Interviewer: The target is a DUF86 domain-containing protein from Candidatus Pacearchaeota.

Target sequence: MYDIERIGKIVSDIERYLKEIEGYNINFTKDLEDSKNYHASSMIVFAIFNRIIDLGGEIISAERLGAPNAYQDIMPLLAKAGLMNKSEAEDLNKLVIKRNILAHFYEDIDEKELFSILKELVLVKKFVEKIKKRISKNREI

Starting minibinder: MINIKNLSLEEAIELLAKLLFDGELEPFLKLFEESIKNMSHSELPKFFRQFFKVYDKLLEAKFKKRQ

Predicted starting complex, target first:
Amino acid sequence: MYDIERIGKIVSDIERYLKEIEGYNINFTKDLEDSKNYHASSMIVFAIFNRIIDLGGEIISAERLGAPNAYQDIMPLLAKAGLMNKSEAEDLNKLVIKRNILAHFYEDIDEKELFSILKELVLVKKFVEKIKKRISKNREI
Amino acid sequence: MINIKNLSLEEAIELLAKLLFDGELEPFLKLFEESIKNMSHSELPKFFRQFFKVYDKLLEAKFKKRQ
Repeated sequence: MYDIERIGKIVSDIERYLKEIEGYNINFTKDLEDSKNYHASSMIVFAIFNRIIDLGGEIISAERLGAPNAYQDIMPLLAKAGLMNKSEAEDLNKLVIKRNILAHFYEDIDEKELFSILKELVLVKKFVEKIKKRISKNREI
Repeated sequence: MINIKNLSLEEAIELLAKLLFDGELEPFLKLFEESIKNMSHSELPKFFRQFFKVYDKLLEAKFKKRQ
């Protein structure tokens, strides 16, 4: 049912990438005026956002929750299945939008926008914990 | 150890994207630091725009295999 090895790798990658960004000590928008901080955090946060999409997809597949046609379908399917409420799914779907902004409009992002994106990483931590809890609960049965 | 001396800019971008896509954080960071060390600020926007493009292609290939 769950691909524990694959899910474990995705979670481990997310946690390592979050720890790397935390080590940059980006506490103010001004800290992103450093070109290395700006670009390294942008690339790593992009990889994190793609991994939460992948992680959600693994749950949808394992629990047979549907067939998403686009990345934006994933979080609503998880909410329909009771993993999170609608408001939580909407907040996580904003990260999918930010992922698209990075992929297609990177040159238009400034330090204020990137800082705002980085502040949303708390949502990634919460999502990972909900996934772990969901898997643990379903495997007890 | 990654040696950027033998990589074109395009090859470095492709390797950066693949390393981060595959979860190879430490090699990614080393190559990133070496790649930007000698770049002018006019080269940086092209470099990172190409990185996201290459990464997105890796994602598209992965999702096509999943059907």

All structures and binding effects discussed here are computed, not measured.

What does the binder mutation R49K do?

Designer: R49, on helix 3, forms a salt bridge with target E107. The modelled interface is essentially unchanged, so arginine stays. Lysine makes the same bridge, probably because it keeps the positive charge.

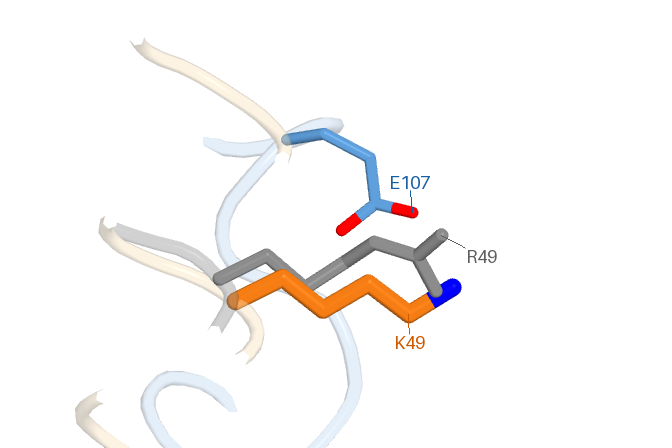
R49K beside target E107, with the old side chain gray, the new one orange and target residues blue. Dashes in these pictures mark polar contacts in a single prediction; the text goes by what most predictions agree on, which may be fewer bonds.

Interviewer: What about F51K, on the same helix?

Designer: F51 rests against target M43. The mutation is strongly disfavored by the calculation. Lysine still reaches M43, but its charge is likely a poor match for that nonpolar side chain.

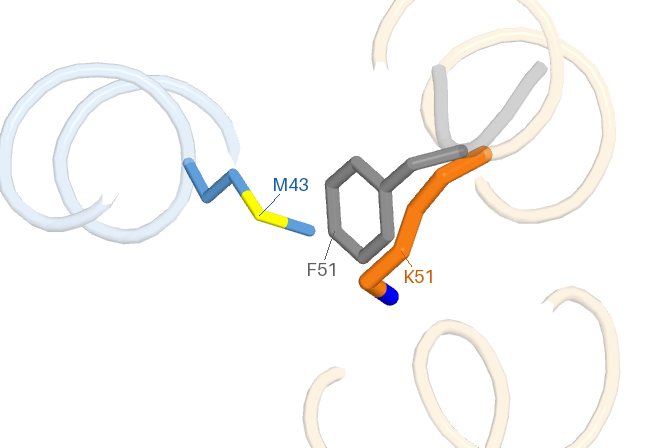
F51K beside target M43.

Interviewer: And F51L, at that same contact with target M43?

Designer: It comes out about level with the starting design and is not kept. Leucine also touches M43, suggesting that the position needs hydrophobic character more than an aromatic ring.

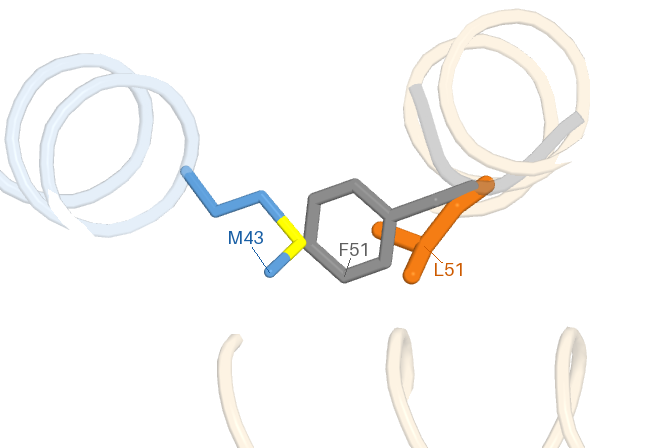
F51L beside target M43.

Interviewer: How does G23Q fare?

Designer: G23, in the loop after helix 1, makes backbone hydrogen bonds with target R16 and Y17. The mutation is predicted to destabilize the complex. Glutamine hydrogen-bonds to target K9 and R51, but the binder shifts and its L20 loses target Y17 and M43. Making room for a side chain seems to cost existing contacts.

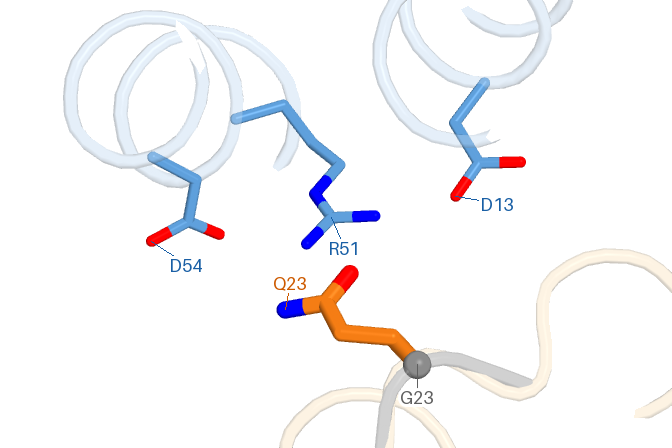
G23Q near target D13, R51 and D54, with the old binder overlaid on the new pose.

Interviewer: What if G23W replaces that glycine instead?

Designer: The modelled interface deteriorates sharply. Tryptophan lies against target I10, D13 and R51, but glycine's backbone bonds disappear, as do those from binder L20 to target Y17 and binder F21 to target R51. Its bulk probably disturbs the close backbone fit.

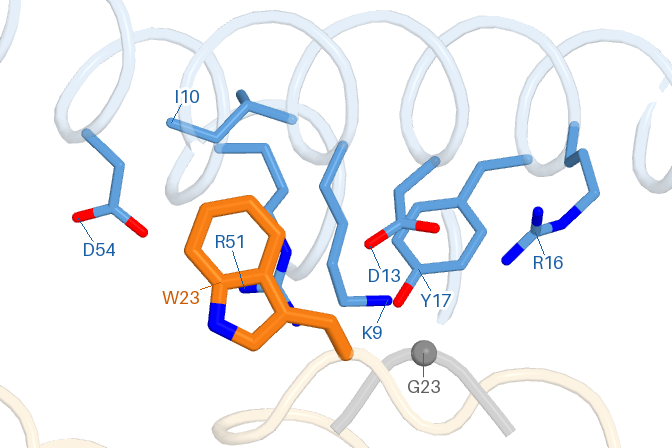
G23W among target I10, D13, R16, Y17 and R51.

Interviewer: On helix 2, what happens with F28Y?

Designer: F28 contacts target M43. The calculation strongly disfavors tyrosine. The binder cannot be placed reliably, so there are no contacts to explain why. The added hydroxyl may be hard to accommodate in a nonpolar spot.

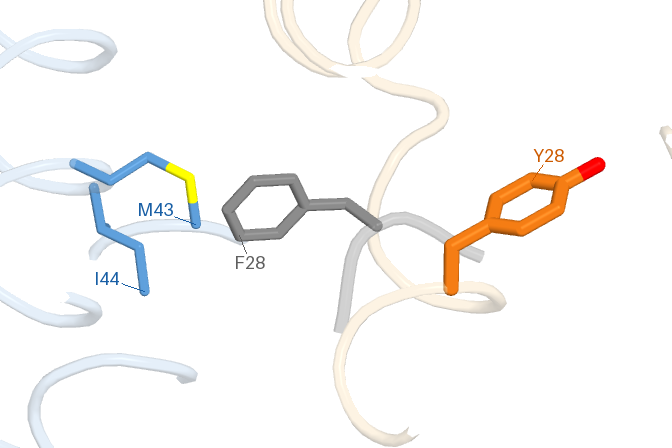
F28Y near target M43 and I44.

Interviewer: And P45R, still on the starting design?

Designer: P45, early in helix 3, touches target E107. The mutation is predicted to stabilize the complex, making this the best design so far. Arginine lies along target H39 and E107 and hydrogen-bonds to the backbone of target I109. Binder H41 and L44 also gain contacts with target S35 and H39, respectively. The longer reach and hydrogen-bond donors, which proline lacks, may explain the gain.

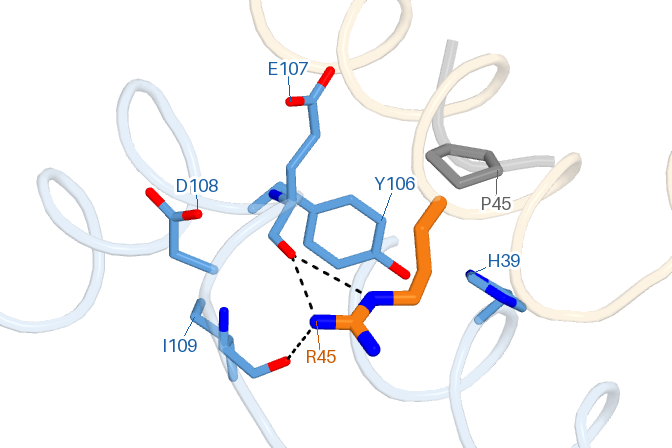
P45R among target H39, E107 and I109.

Interviewer: Building on that, what does I13A/L59K do?

Designer: I13, on helix 1, has no persistent target contact, while L59, on helix 3, touches target N50. The modelled interface improves, and both mutations carry forward. A13 makes no lasting contact either. K59 bonds to the backbone of target N50, lies against I53 and Y71, and forms a salt bridge with D54. Binder F63 also gains target P68, N69 and A70. Lysine offers the more visible explanation, but neither mutation is tested alone.

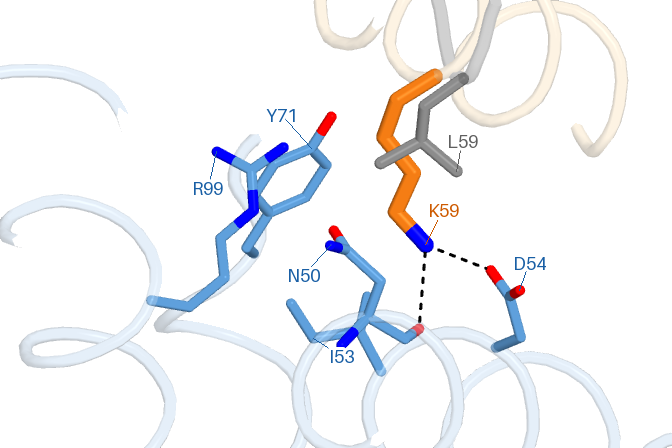
L59K among target N50, I53, D54 and Y71.

Interviewer: What about adding G23Q/E33F?

Designer: G23 now only grazes target R16, Y17 and R51, and E33, on helix 2, forms a salt bridge with target K36. The calculation shows no real preference, so the pair is not kept. Q23 hydrogen-bonds to target R16, Y17 and R51, while F33 trades the bridge for packing against target K36 and A40. Binder F21 loses its backbone bond to R51. Gains and losses may cancel.

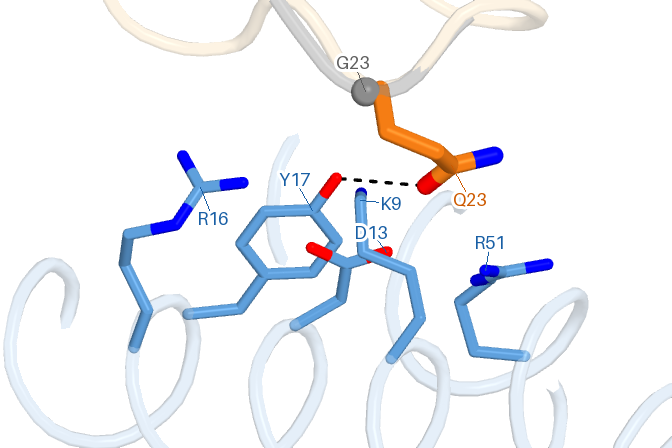
G23Q, from G23Q/E33F, near target D13, R16, Y17 and R51.

Interviewer: And G23Q alone, replacing that lightly touching glycine?

Designer: Against the best design so far, it is disfavored by the calculation. Glutamine makes the same contacts as in the pair, binder F21 again loses target R51, and binder R49 loses its bridge to target E107. The comparison suggests that E33F offsets a cost of glutamine, though its effect alongside glycine is unknown.

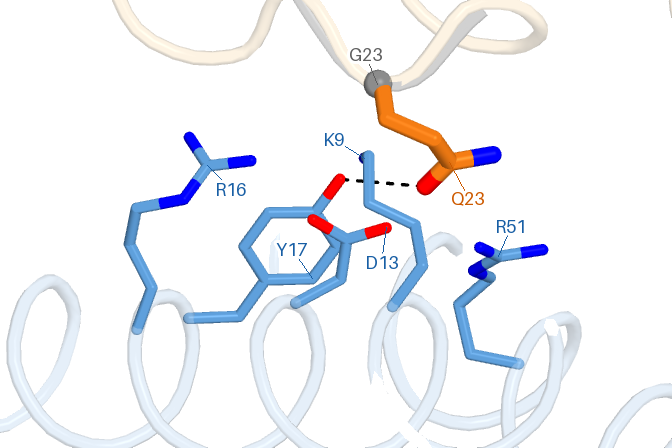
G23Q alone near target D13, R16, Y17 and R51.

Interviewer: What comes of K59H?

Designer: K59 contacts target N50, I53 and Y71 and pairs with D54. Histidine is favored by the calculation and joins the best design so far. It keeps the packing and the bond to the N50 backbone, and also hydrogen-bonds to N50, D54 and Y71. A compact polar ring seems to suit this site better than a flexible charged chain.

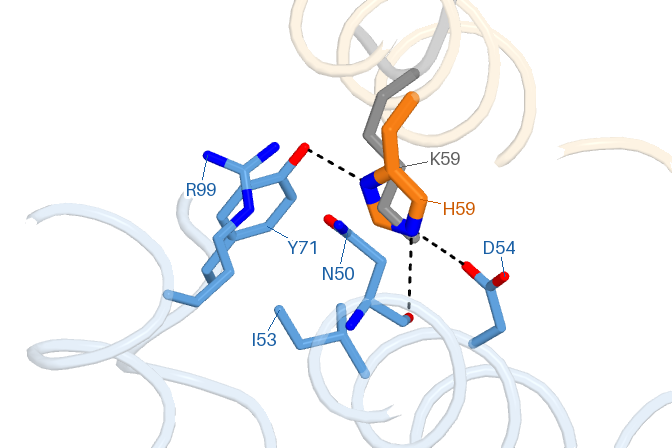
K59H among target N50, I53, D54 and Y71.

Interviewer: How about R66Y, at the end of helix 3?

Designer: R66 forms a salt bridge with target E58 and bonds to the backbone of G57, but sits near the target's positive R6. Predicted stability hardly moves, and arginine stays. Tyrosine lies along target D54, G57 and E58, hydrogen-bonding to E58 and the D54 backbone. Binder K65 takes over both the bridge and the proximity to R6, which may explain the tie.

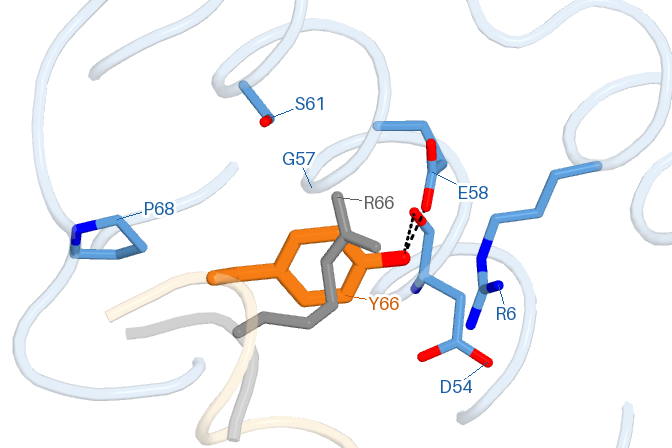
R66Y among target R6, D54, G57 and E58.

Interviewer: And F48I, earlier in that helix?

Designer: F48 sits against target H39, M43 and Y106. The modelled interface holds steady, and the mutation is not adopted. Isoleucine reaches the same residues, so a smaller hydrophobic side chain appears sufficient.

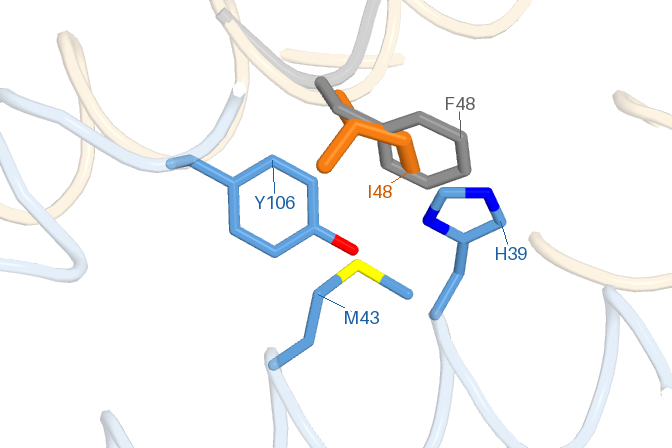
F48I among target H39, M43 and Y106.

Interviewer: What does L20Y do on helix 1?

Designer: L20 nestles against target Y17, M43 and A47, with backbone hydrogen bonds to Y17 and R51. Tyrosine is predicted to destabilize the complex greatly. It keeps the packing but loses those bonds, and binder F21, D22 and G23 lose theirs too. The larger ring probably pushes this stretch of backbone out of position.

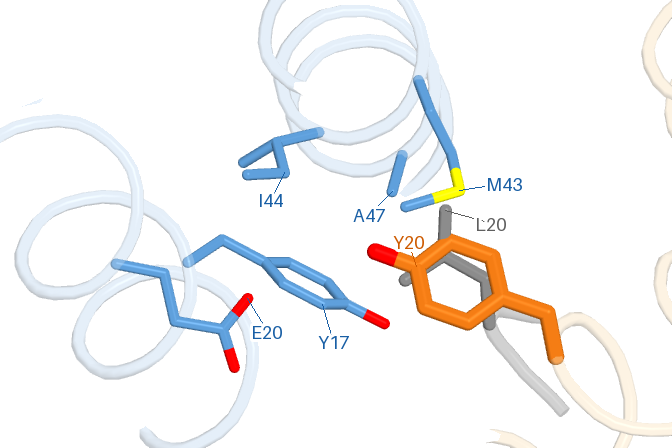
L20Y among target Y17, M43 and A47.

Interviewer: What about R49Y, at the salt bridge with target E107?

Designer: The calculation rates it about equal to the best design so far, which stands. Tyrosine makes no lasting target contact, so the bridge apparently contributes little.

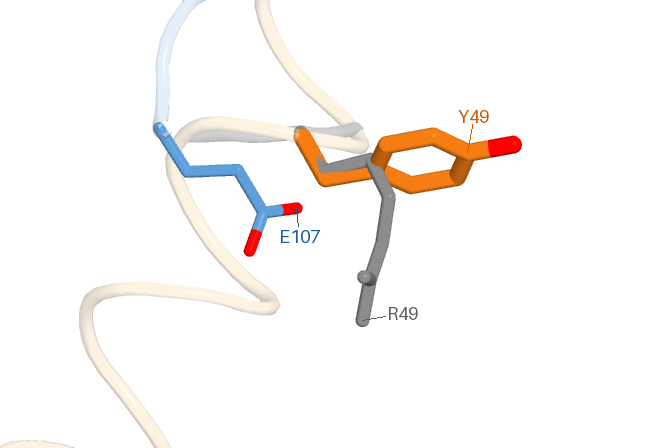
R49Y beside target E107.

Interviewer: How does F28E fare?

Designer: F28 now touches both M43 and I44 of the target. The modelled interface deteriorates severely. Glutamate holds neither contact, likely because a carboxylate prefers water to this hydrophobic patch.

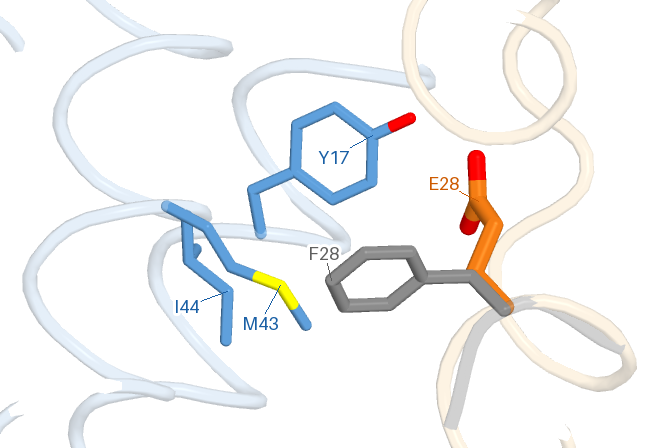
F28E near target Y17, M43 and I44.

Interviewer: And F52L/H59F, both on helix 3?

Designer: F52 spans target S42, M43, F46, L102, A103 and Y106, while H59 hydrogen-bonds to target N50, D54 and Y71. The pair is predicted to be roughly neutral and is not kept. L52 retains F46, L102 and Y106, and F59 lies against target N50, I53 and Y71 without hydrogen bonds. Ring packing may matter more at 59 than those bonds, although either mutation could mask the other's effect.

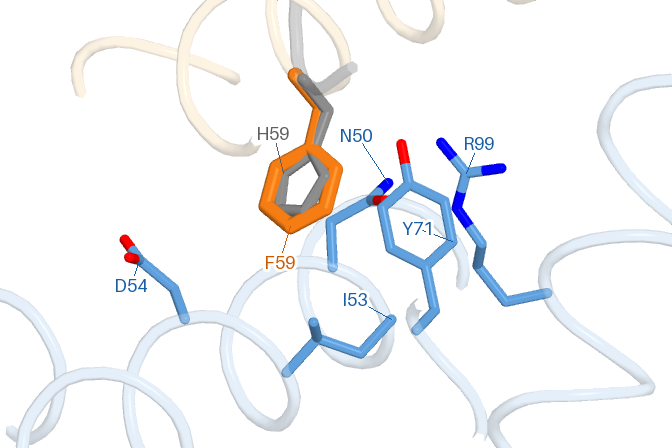
H59F among target N50, I53, D54 and Y71.

Interviewer: What happens with F63Q?

Designer: F63, late in helix 3, covers target I53, N69, A70, Y71 and I74. The calculation disfavors the mutation. Glutamine gains a hydrogen bond to target D54 but keeps only Y71 from that patch. The bond probably cannot repay the lost packing.

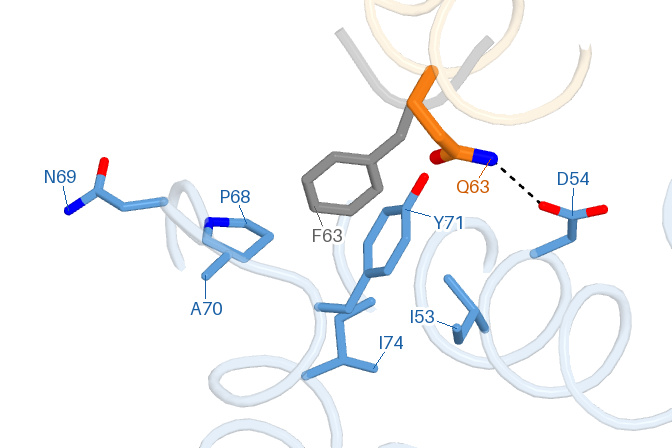
F63Q among target I53, D54, N69, A70, Y71 and I74.

Interviewer: Which design is best overall?

Designer: The one carrying I13A/P45R/L59H, which the calculation strongly favors over the start. Its interface is predicted with confidence.

Final sequence: MINIKNLSLEEAAELLAKLLFDGELEPFLKLFEESIKNMSHSELRKFFRQFFKVYDKLHEAKFKKRQ

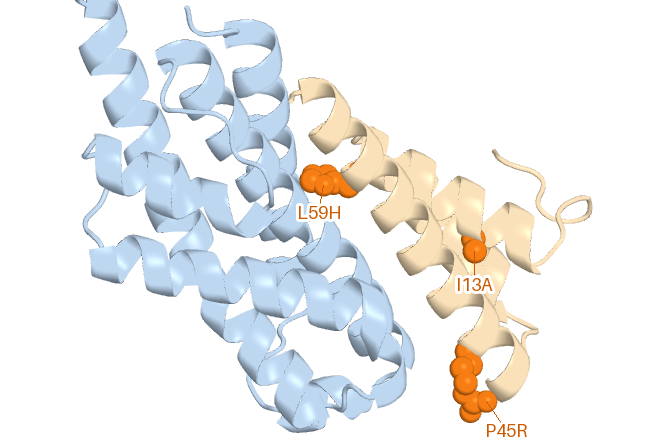
The final complex, with the target pale blue, the binder pale orange and side chains that differ from the start as orange spheres.

Interviewer: What does this target want from a binder?

Designer: The predictions favor a hydrophobic face around target M43, built from binder L20, F28, F32, F48, F51 and F52. Smaller hydrophobic residues are tolerated at 48 and 51, whereas 20 does best with leucine and 28 with phenylalanine among the residues tried. Glycine is preferred at binder 23, apparently preserving the nearby backbone bonds to target K9, R16, Y17 and R51.

Along helix 3, they favor histidine at 59, facing target N50, D54 and Y71, and phenylalanine at 63, over target I53 and I74. Arginine is preferred to proline at 45, although its contacts do not persist in the final model. The salt bridges from binder 49 and 66 appear individually replaceable.

The calculations argue against charge in the hydrophobic patch, as in F28E and F51K, tyrosine at 20 or 28, bulk at 23, and trading broad packing at 63 for a hydrogen bond.